# A nanobody against an archaeal DUF424 family protein

The starting design was a 117-residue nanobody, modelled against a helix, the neighbouring strands and the N-terminal loop of an archaeal DUF424 family protein. All structures and effects on binding described here are computed estimates, not measurements.

Target: MSKQKEMYIKEHNLDSGLMVAVCDTELVGKCFVDGELKLEITEGFYKGEEVTEREVIASLKLATIANLVGKRAIKCAVDNNFIADANVIFVDGVPHAQMVKF

Starting nanobody: QVQLQESGGGLVQAGGSLRLSCKASGISISSYSMTWYRQAPGKERELVALIFSSGSTQTVDSVKGRFTISRDNVQNTVYLEMNNLKPEDTAVYYCNADSSSSPEEYWGQGTQVTVSS

This is the structural model for those sequences.
Amino acid sequence: MSKQKEMYIKEHNLDSGLMVAVCDTELVGKCFVDGELKLEITEGFYKGEEVTEREVIASLKLATIANLVGKRAIKCAVDNNFIADANVIFVDGVPHAQMVKF
Amino acid sequence: QVQLQESGGGLVQAGGSLRLSCKASGISISSYSMTWYRQAPGKERELVALIFSSGSTQTVDSVKGRFTISRDNVQNTVYLEMNNLKPEDTAVYYCNADSSSSPEEYWGQGTQVTVSS
């Protein structure tokens, strides 16, 4: 078995469109706090398909909205122009961003 | 040699239905994510639907509720069921196999879908 799956992706089918939640696998179940900012990585929202970078890119092409957490998820989205670097925030050193398509 | 062969395309009136098939040989699709793309004349190729090896699916919003991707690992075939077809669905439809465990990616030759108004 190859260990190339480094992220989770979970779909959320909204009336407004497909939303996907993407996070680095090791972050699931953790909570990060930085002042008034809190980032909680719940299994119910993030733990879905275990995926490779290429699968994340395909899913982001399909999604209208994405919530992304973690260094690998954010790097994947920034490198492929789904989000701008300026839209990334950090909570206790953990990067987070949201993609919205029009 | 790995080969993906699309079939089931054709000419159909608006409101009609088609079922596309993508038969794979040289690989077992059971470990692959499979996708359908389409390319209309003068447009870039766009991703239409994705099915993970687990069977979970995602579809682009413009075809949500009209198109359904499915897989049959025993028949080594991926399907795209297209209902309530519209003229803007006119395109060449391509099947793609992407291994979640390797860099290899395979494409079919495409099948033409033409929806008349």
């Amino acid at each position: 078995m190859s260990k190339q799956k480094e992220m989770y992706i979970k779909e959320h089918n909204l009336d407004s469109g497909l939303m996907v939640a993407v996070c680095d696998t090791e972050l699931v179940g953790k909570c990060f706090v930085d002042g008034e900012l809190k980032l909680e990585i719940t299994e119910g929202f993030y733990k879905g398909e275990e995926v490779t970078e290429r699968e994340v890119i395909a899913s982001l092409k399909l999604a209208t909205i994405a919530n992304l957490v973690g260094k690998r998820a954010i790097k994947c989205a920034v490198d492929n122009n789904f989000i701008a670097d300026a839209n990334v925030i950090f909570v206790d050193g953990v990067p987070h961003a949201q993609m919205v398509k029009f | 040699q790995v080969q993906l062969q699309e079939s089931g395309g054709g000419l159909v009136q608006a409101g009609g239905s088609l079922r596309l098939s993508c038969k794979a040989s040289g690989i077992s699709i059971s470990s692959y994510s499979m996708t359908w793309y389409r390319q209309a004349p003068g447009k870039e190729r766009e991703l239409v639907a994705l099915i993970f090896s687990s069977g979970s699916t995602q579809t682009v919003d413009s075809v949500k509720g009209r198109f359904t991707i499915s897989r049959d690992n025993v028949q080594n075939t991926v399907y795209l069921e297209m209902n309530n077809l519209k003229p803007e669905d006119t395109a060449v439809y391509y099947c793609n196999a992407d291994s979640s465990s390797s860099p290899e990616e395979y494409w079919g030759q495409g099948t033409q879908v033409t929806v008349s108004s």

Numbering runs sequentially along each chain and follows no antibody scheme. In CDR2, Phe52 lay against target Glu49, Val51 and Glu55, Ser54 and Ser56 hydrogen-bonded to target Glu49, and Gln58 to target Ser59. Ser33 of CDR1 bonded to target Glu55, while Asp98 and Glu105 of CDR3 formed salt bridges with target Arg54. The framework also contributed, with Leu47 resting on the helix and Asp61 and Lys64 bonding to the target's backbone. Each design was made from the best one so far, the template, and compared with it.

1. F52L/S102T changed Phe52, which covered target Glu49, Val51 and Glu55, and Ser102, which grazed target Arg54. The pair was predicted to be strongly unfavorable for binding and was dropped. No reliable complex emerged. Leucine may be too small to replace the ring, although the two substitutions were not separated.

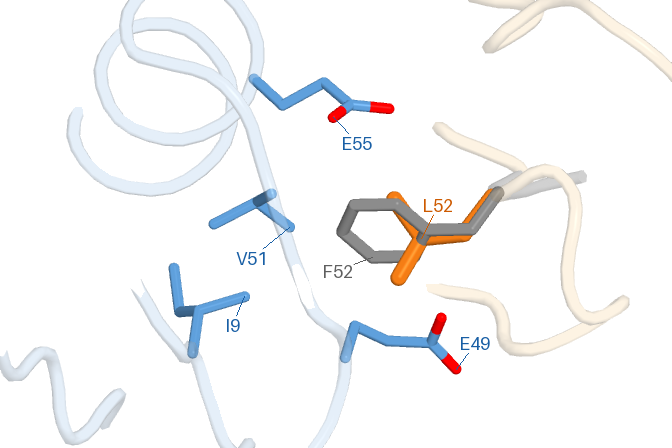
F52L overlaid on the template's pose near target Ile9, Glu49, Val51 and Glu55, with the old side chain gray, the new one orange and target residues blue. In every panel, a dashed line is a polar contact in that particular model; the description keeps to bonds found in a majority of the models.

2. S33N/P103Y replaced Ser33, the hydrogen-bond partner of target Glu55, and Pro103, whose backbone bonded to target Arg54. This variant showed much poorer predicted binding and was discarded. Its placement was uncertain. Asparagine might fit the serine site badly, or exchanging proline for a bulky ring might disturb CDR3.

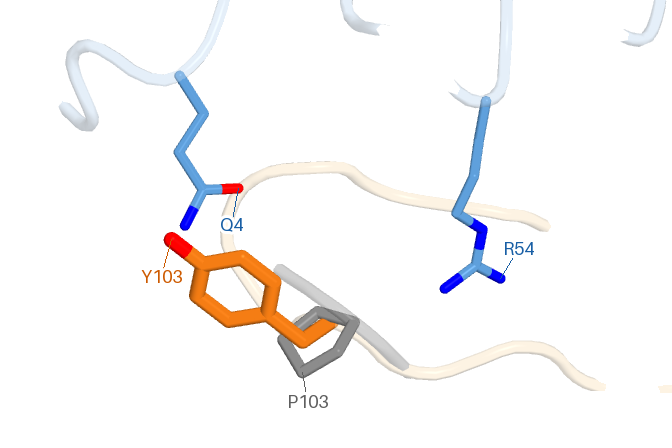
P103Y overlaid on the template's pose near target Gln4 and Arg54.

3. S33N/E104D again altered the partner of target Glu55, this time also shortening Glu104, which only brushed target Arg54. In the model this seemed to hurt binding badly, and the template stayed. Again there was no dependable pose. Suspicion fell on the shared Asn33, though it was never tested alone.

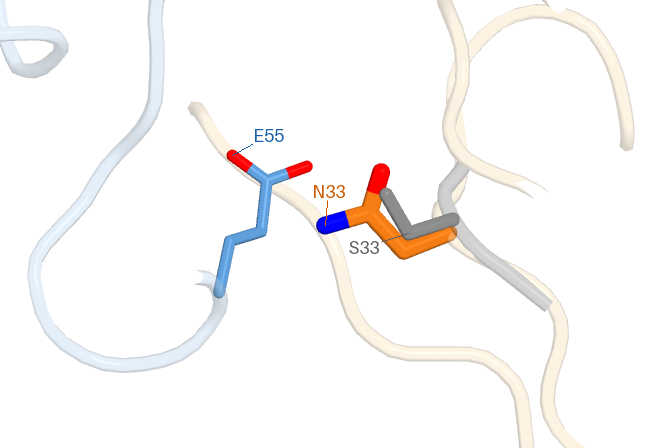
S33N overlaid on the template's pose beside target Glu55.

4. Q58N/E104Q shortened Gln58, which touched target Leu18 and bonded to target Ser59, and neutralized Glu104 at the edge of target Arg54. With these changes the binder was predicted to grip far worse, so neither was kept. The model could not place it with confidence. A shorter amide may fail to reach the target's serine while covering little of its leucine.

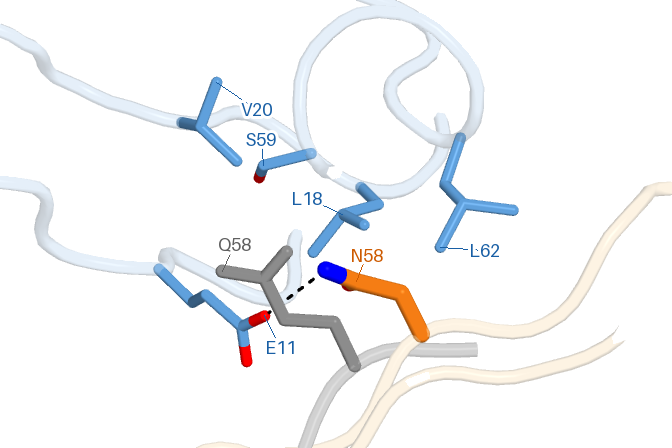
Q58N with target Glu11, Leu18, Val20, Ser59 and Leu62.

5. Q58Y put an aromatic ring in place of the same glutamine, between target Leu18 and Ser59. Against the template, the computed outcome was sharply negative for binding, and it was rejected. No convincing pose remained. This substitution was responsible by itself, perhaps because tyrosine is too large and rigid for the space between helix and strands.

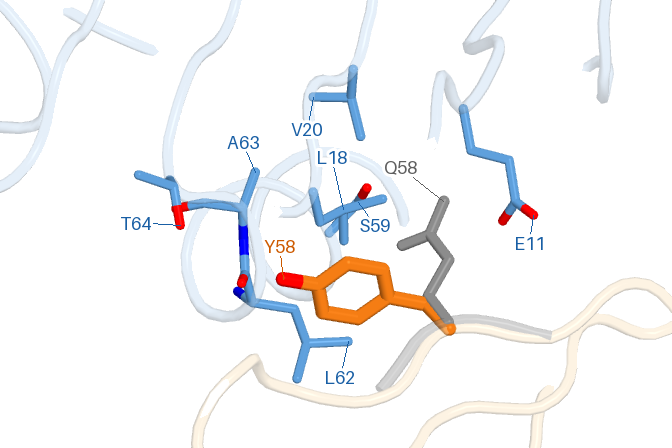
Q58Y overlaid on the template's pose among target Glu11, Leu18, Val20, Ser59, Leu62 and Thr64.

6. S33T/T57P added a methyl group to Ser33, beside target Glu55, and replaced Thr57, which skimmed target Glu11. The set underperformed the template in predicted binding and was left behind. Thr33 kept the hydrogen bond and binder Leu50 gained contact with target Ala58, but Ser56 lost its bond to target Glu49 and Gln58 slipped off target Leu18. Since those losses flanked Pro57, the proline may have distorted CDR2.

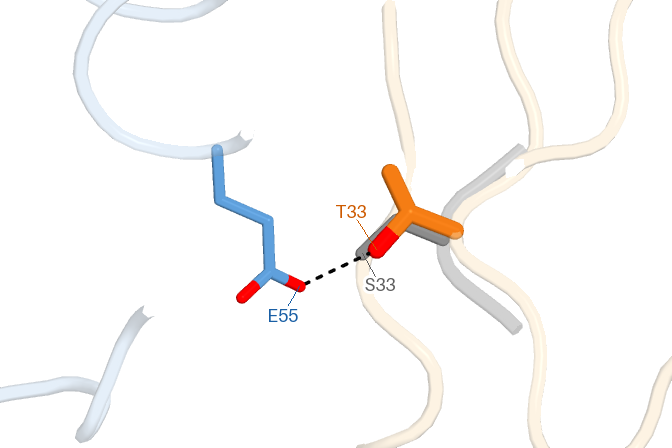
S33T beside target Glu55.

7. S56N/S102T changed Ser56, which bonded to target Glu49, and Ser102, lightly touching target Arg54. The pair was predicted to be favorable for binding and became the template. Asn56 still lay against target Glu49 but now bonded to target Glu11, while Thr102 made only glancing contacts. Binder Leu50 met target Ser59, and Gln58 left target Leu18. The amide's longer reach was a plausible, though not isolated, source of the gain.

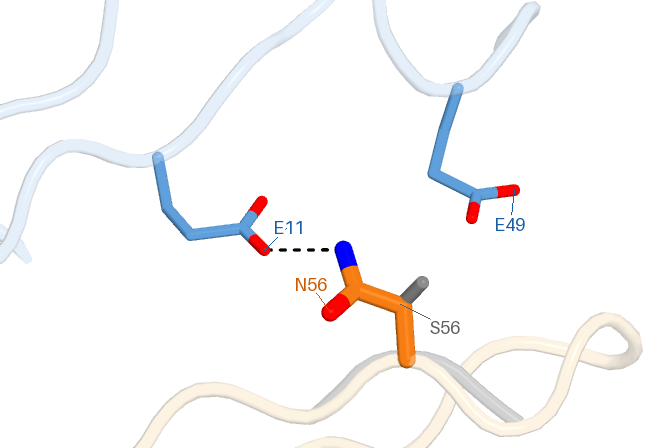
S56N with target Glu11 and Glu49.

8. F52N exchanged the ring lying over target Glu49, Val51 and Glu55 for a small polar amide. The variant showed far poorer computed binding and was not retained. It had no trustworthy pose. This single change suggested that the site needs a broad nonpolar face against the target's valine and the aliphatic stems of its glutamates.

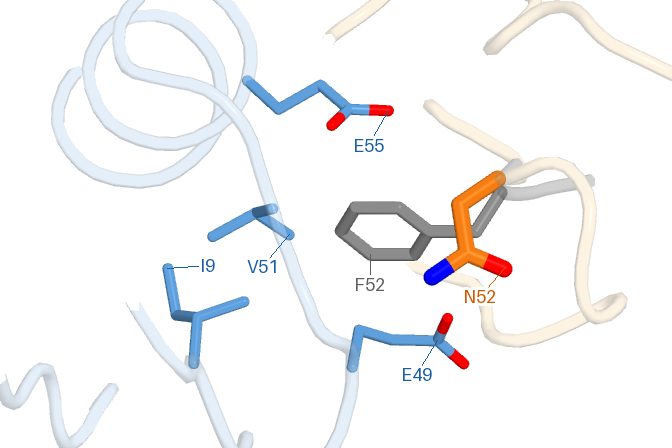
F52N overlaid on the template's pose near target Ile9, Glu49, Val51 and Glu55.

9. S54D/T102I replaced Ser54, bonded to target Glu49, and Thr102, which grazed target Met1, Lys3 and Arg54. The prediction suggested severe harm to binding, so the template was unchanged. The complex could not be modelled reliably. Putting a carboxylate where a hydroxyl had met a glutamate probably caused repulsion, though Ile102 may have contributed.

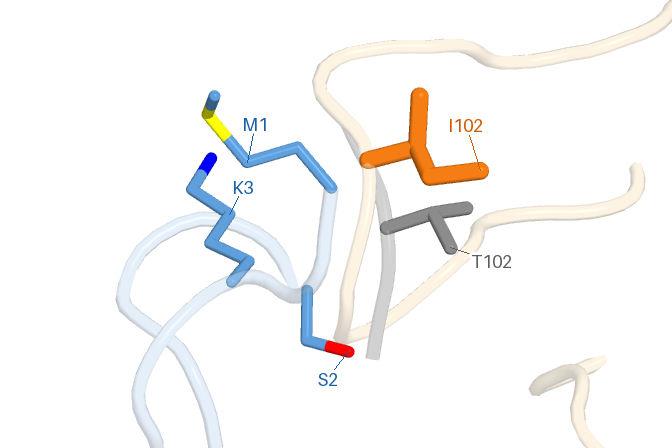
T102I overlaid on the template's pose near target Met1, Ser2 and Lys3.

10. S101T/P103D changed Ser101, in faint contact with target Ser2 and Lys3, and Pro103, backbone-bonded to target Arg54. The resulting binder was expected to grip better and took over as template. Thr101 made a main-chain hydrogen bond with the backbone of target Lys3. Asp103 lost the bond to target Arg54, and binder Leu50 left target Ser59. Threonine's preference for an extended backbone may have helped, as may an acid near the target's basic residues, although Asp103 formed no salt bridge.

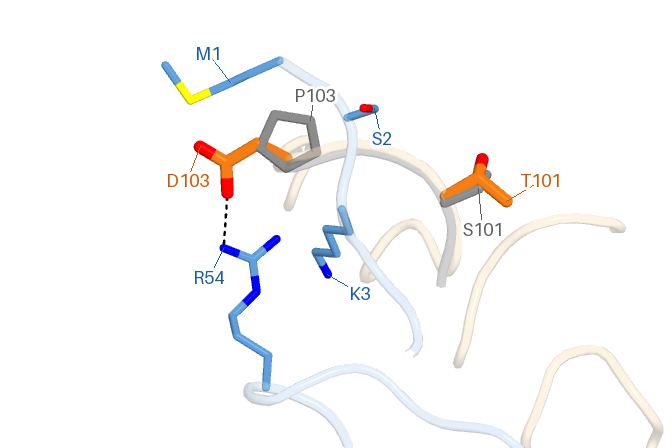
S101T/P103D with target Met1, Ser2, Lys3 and Arg54.

11. S99T/E104L altered Ser99, which made a backbone hydrogen bond to target Lys3, and Glu104, on the fringe of target Arg54. Computed binding was essentially flat against the template, and the pair was not adopted. Both new residues merely brushed target Arg54. The bond from position 99 was lost, possibly offset by binder Leu50 and Gln58 regaining contact with target Ser59 and Leu18, respectively.

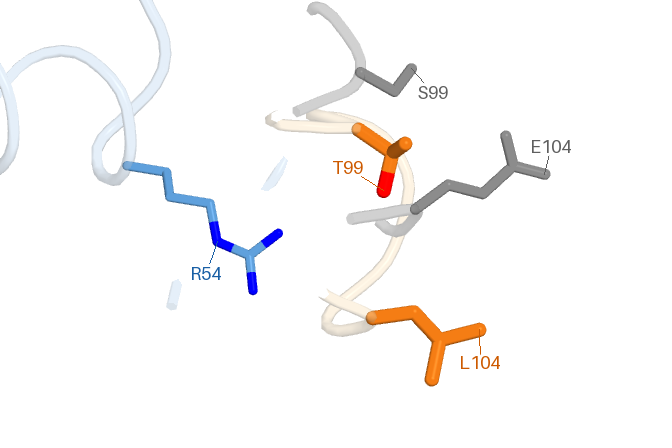
S99T/E104L beside target Arg54.

12. F52A/S100E removed the ring from target Glu49, Val51 and Glu55 and put an acid at Ser100, loosely adjoining target Lys3, Lys5, Thr52 and Glu55. The set fell far below the template in predicted binding and was discarded. No pose was well supported. Losing the ring's surface would be consistent with the earlier results at 52, and Glu100 might also have been repelled by target Glu55.

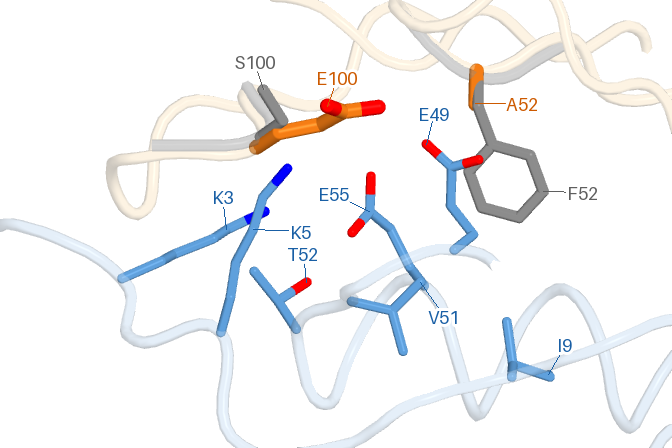
F52A/S100E overlaid on the template's pose near target Lys3, Lys5, Ile9, Glu49, Val51, Thr52 and Glu55.

13. S31T/N56S changed Ser31, which had no steady target contact, and reverted Asn56, then bonded to target Glu11. This was predicted to be unfavorable for binding and was dropped. Ser56 returned to target Glu49, while Thr31 also lacked a steady contact. The likeliest reading was that position 56 benefits from a longer donor than serine.

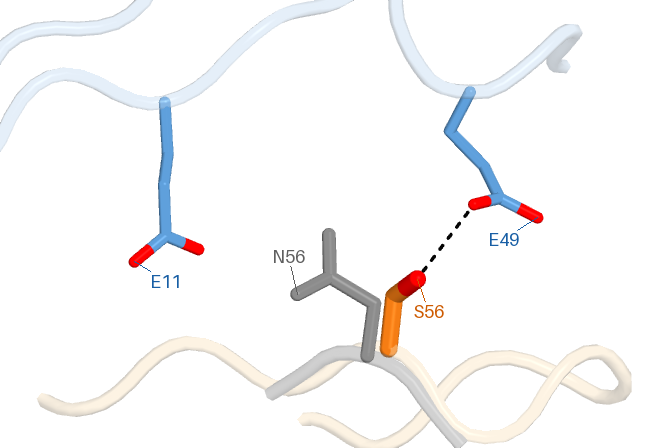
N56S with target Glu11 and Glu49.

14. Q58G/T101S/E105D removed the side chain bonded to target Ser59, reverted the threonine paired with the backbone of target Lys3, and shortened Glu105, now only grazing target Arg54. The variant showed much poorer modelled binding, and none of it was kept. Its position on the target was unresolved. Glycine probably left a gap at 58, but the three effects could not be disentangled.

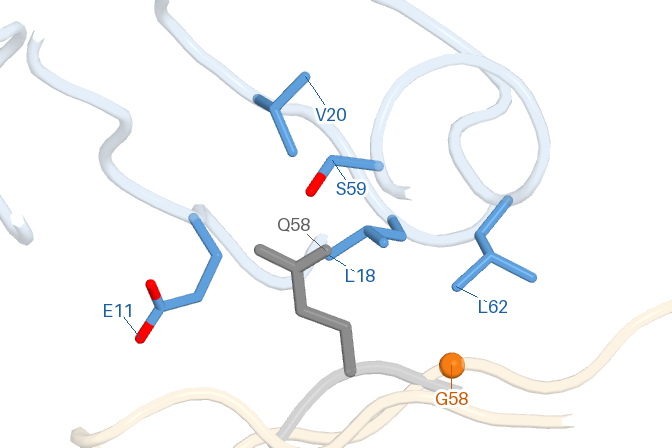
Q58G with target Glu11, Leu18, Val20, Ser59 and Leu62.

15. F52L/T102F moved an aromatic ring from position 52, over target Glu49, Val51 and Glu55, to position 102, where threonine had skimmed the target's N-terminus and Arg54. In the model this appeared very damaging to binding, and the template stood. No credible complex formed. As in the first design, leucine seemed a poor stand-in for Phe52, though the bulk of Phe102 could also have mattered.

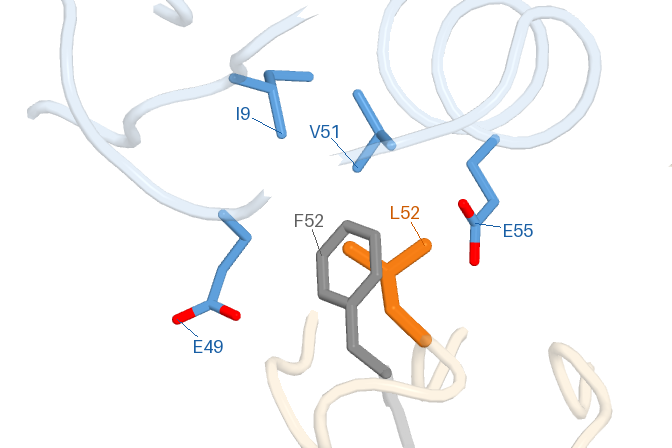
F52L with target Ile9, Glu49, Val51 and Glu55.

16. Q58L/S100T/E105Q replaced Gln58, bonded to target Ser59, Ser100, loosely touching target Lys5 and its surroundings, and Glu105, brushing target Arg54. With all three, the binder was predicted to grip better and became the template. Leu58 nestled among target Glu11, Leu18, Val20 and Ser59, Thr100 settled against target Lys5, and Gln105 stayed peripheral. Binder Asn56 switched from target Glu11 to Glu49, and Asp61 gained contact with target Leu18. A medium-sized hydrophobe plausibly filled the site at 58 better than asparagine, tyrosine or glycine had, although leucine was not tested alone.

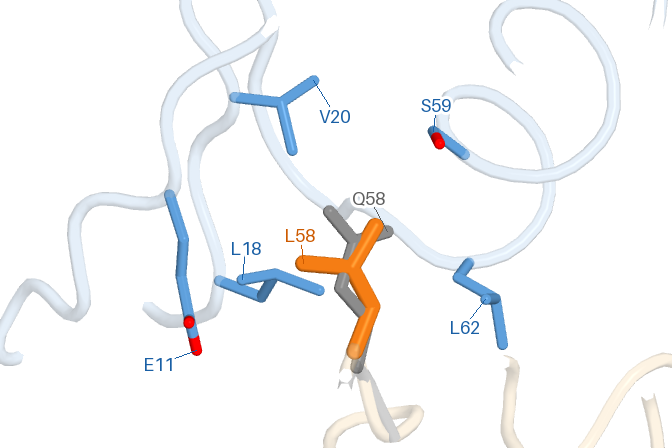
Q58L with target Glu11, Leu18, Val20, Ser59 and Leu62.

17. N56R put a long, basic side chain in place of the amide bonded to target Glu49. Relative to the template, the computed outcome was positive for binding, and it was kept. Arg56 formed a salt bridge with target Glu11 and lay against target Gly48, apparently outweighing the nearby positive charge of target Lys10. Binder Phe52 and Leu58 extended their contacts to target Ile9 and Leu62, respectively. Binder Asp61 lost its packing against target Leu18, and Lys64 traded a bond to target Asn13 for one to the Leu14 backbone.

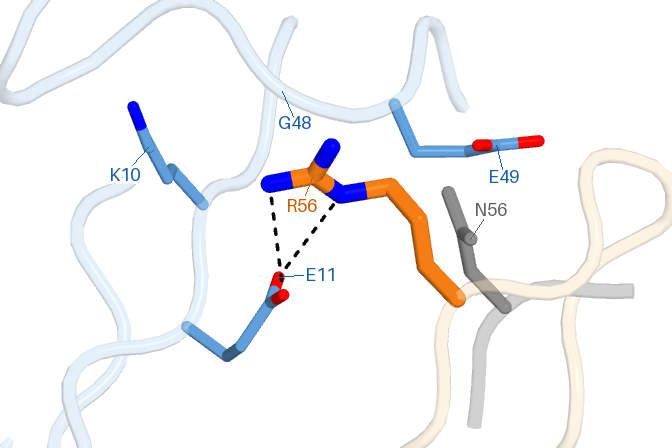
N56R with target Lys10, Glu11, Gly48 and Glu49.

Design 17 was the best overall, with a confidently modelled interface and far better predicted binding than the start. It carried S56R/Q58L/S100T/S101T/S102T/P103D/E105Q.

Final nanobody: QVQLQESGGGLVQAGGSLRLSCKASGISISSYSMTWYRQAPGKERELVALIFSSGRTLTVDSVKGRFTISRDNVQNTVYLEMNNLKPEDTAVYYCNADSTTTDEQYWGQGTQVTVSS

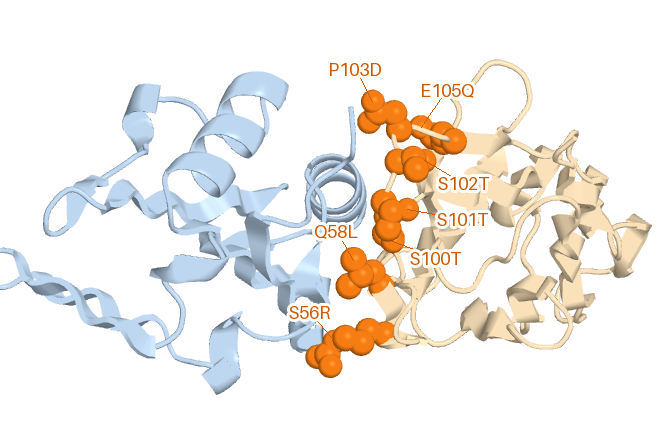
The final complex, with the target pale blue, the binder pale orange and side chains that differ from the start as orange spheres.

For this target, the predictions favor a CDR2 that combines nonpolar cover with donors for the surrounding acids. That means phenylalanine at binder position 52 over target Ile9 and Val51, leucine at 58 among target Leu18, Val20 and Leu62, serine at 54 for target Glu49, and arginine at 56 reaching target Glu11. They also favor retaining Ser33 against target Glu55, along with the framework contacts of Leu47, Asp61 and Lys64.

In CDR3, the predictions favor Asp98 pairing with target Lys3 and Arg54, and small hydroxyl-bearing residues at 99 to 102, where Ser99 and Thr101 made backbone bonds to target Lys3. The acids at 104 and 105 appeared dispensable.

The clearest things to avoid, each predicted to weaken binding on its own, are asparagine at 52 and tyrosine at 58. Evidence from combined substitutions also argues against leucine or alanine at 52, asparagine or glycine at 58, asparagine at 33, an acid at 54 and proline at 57.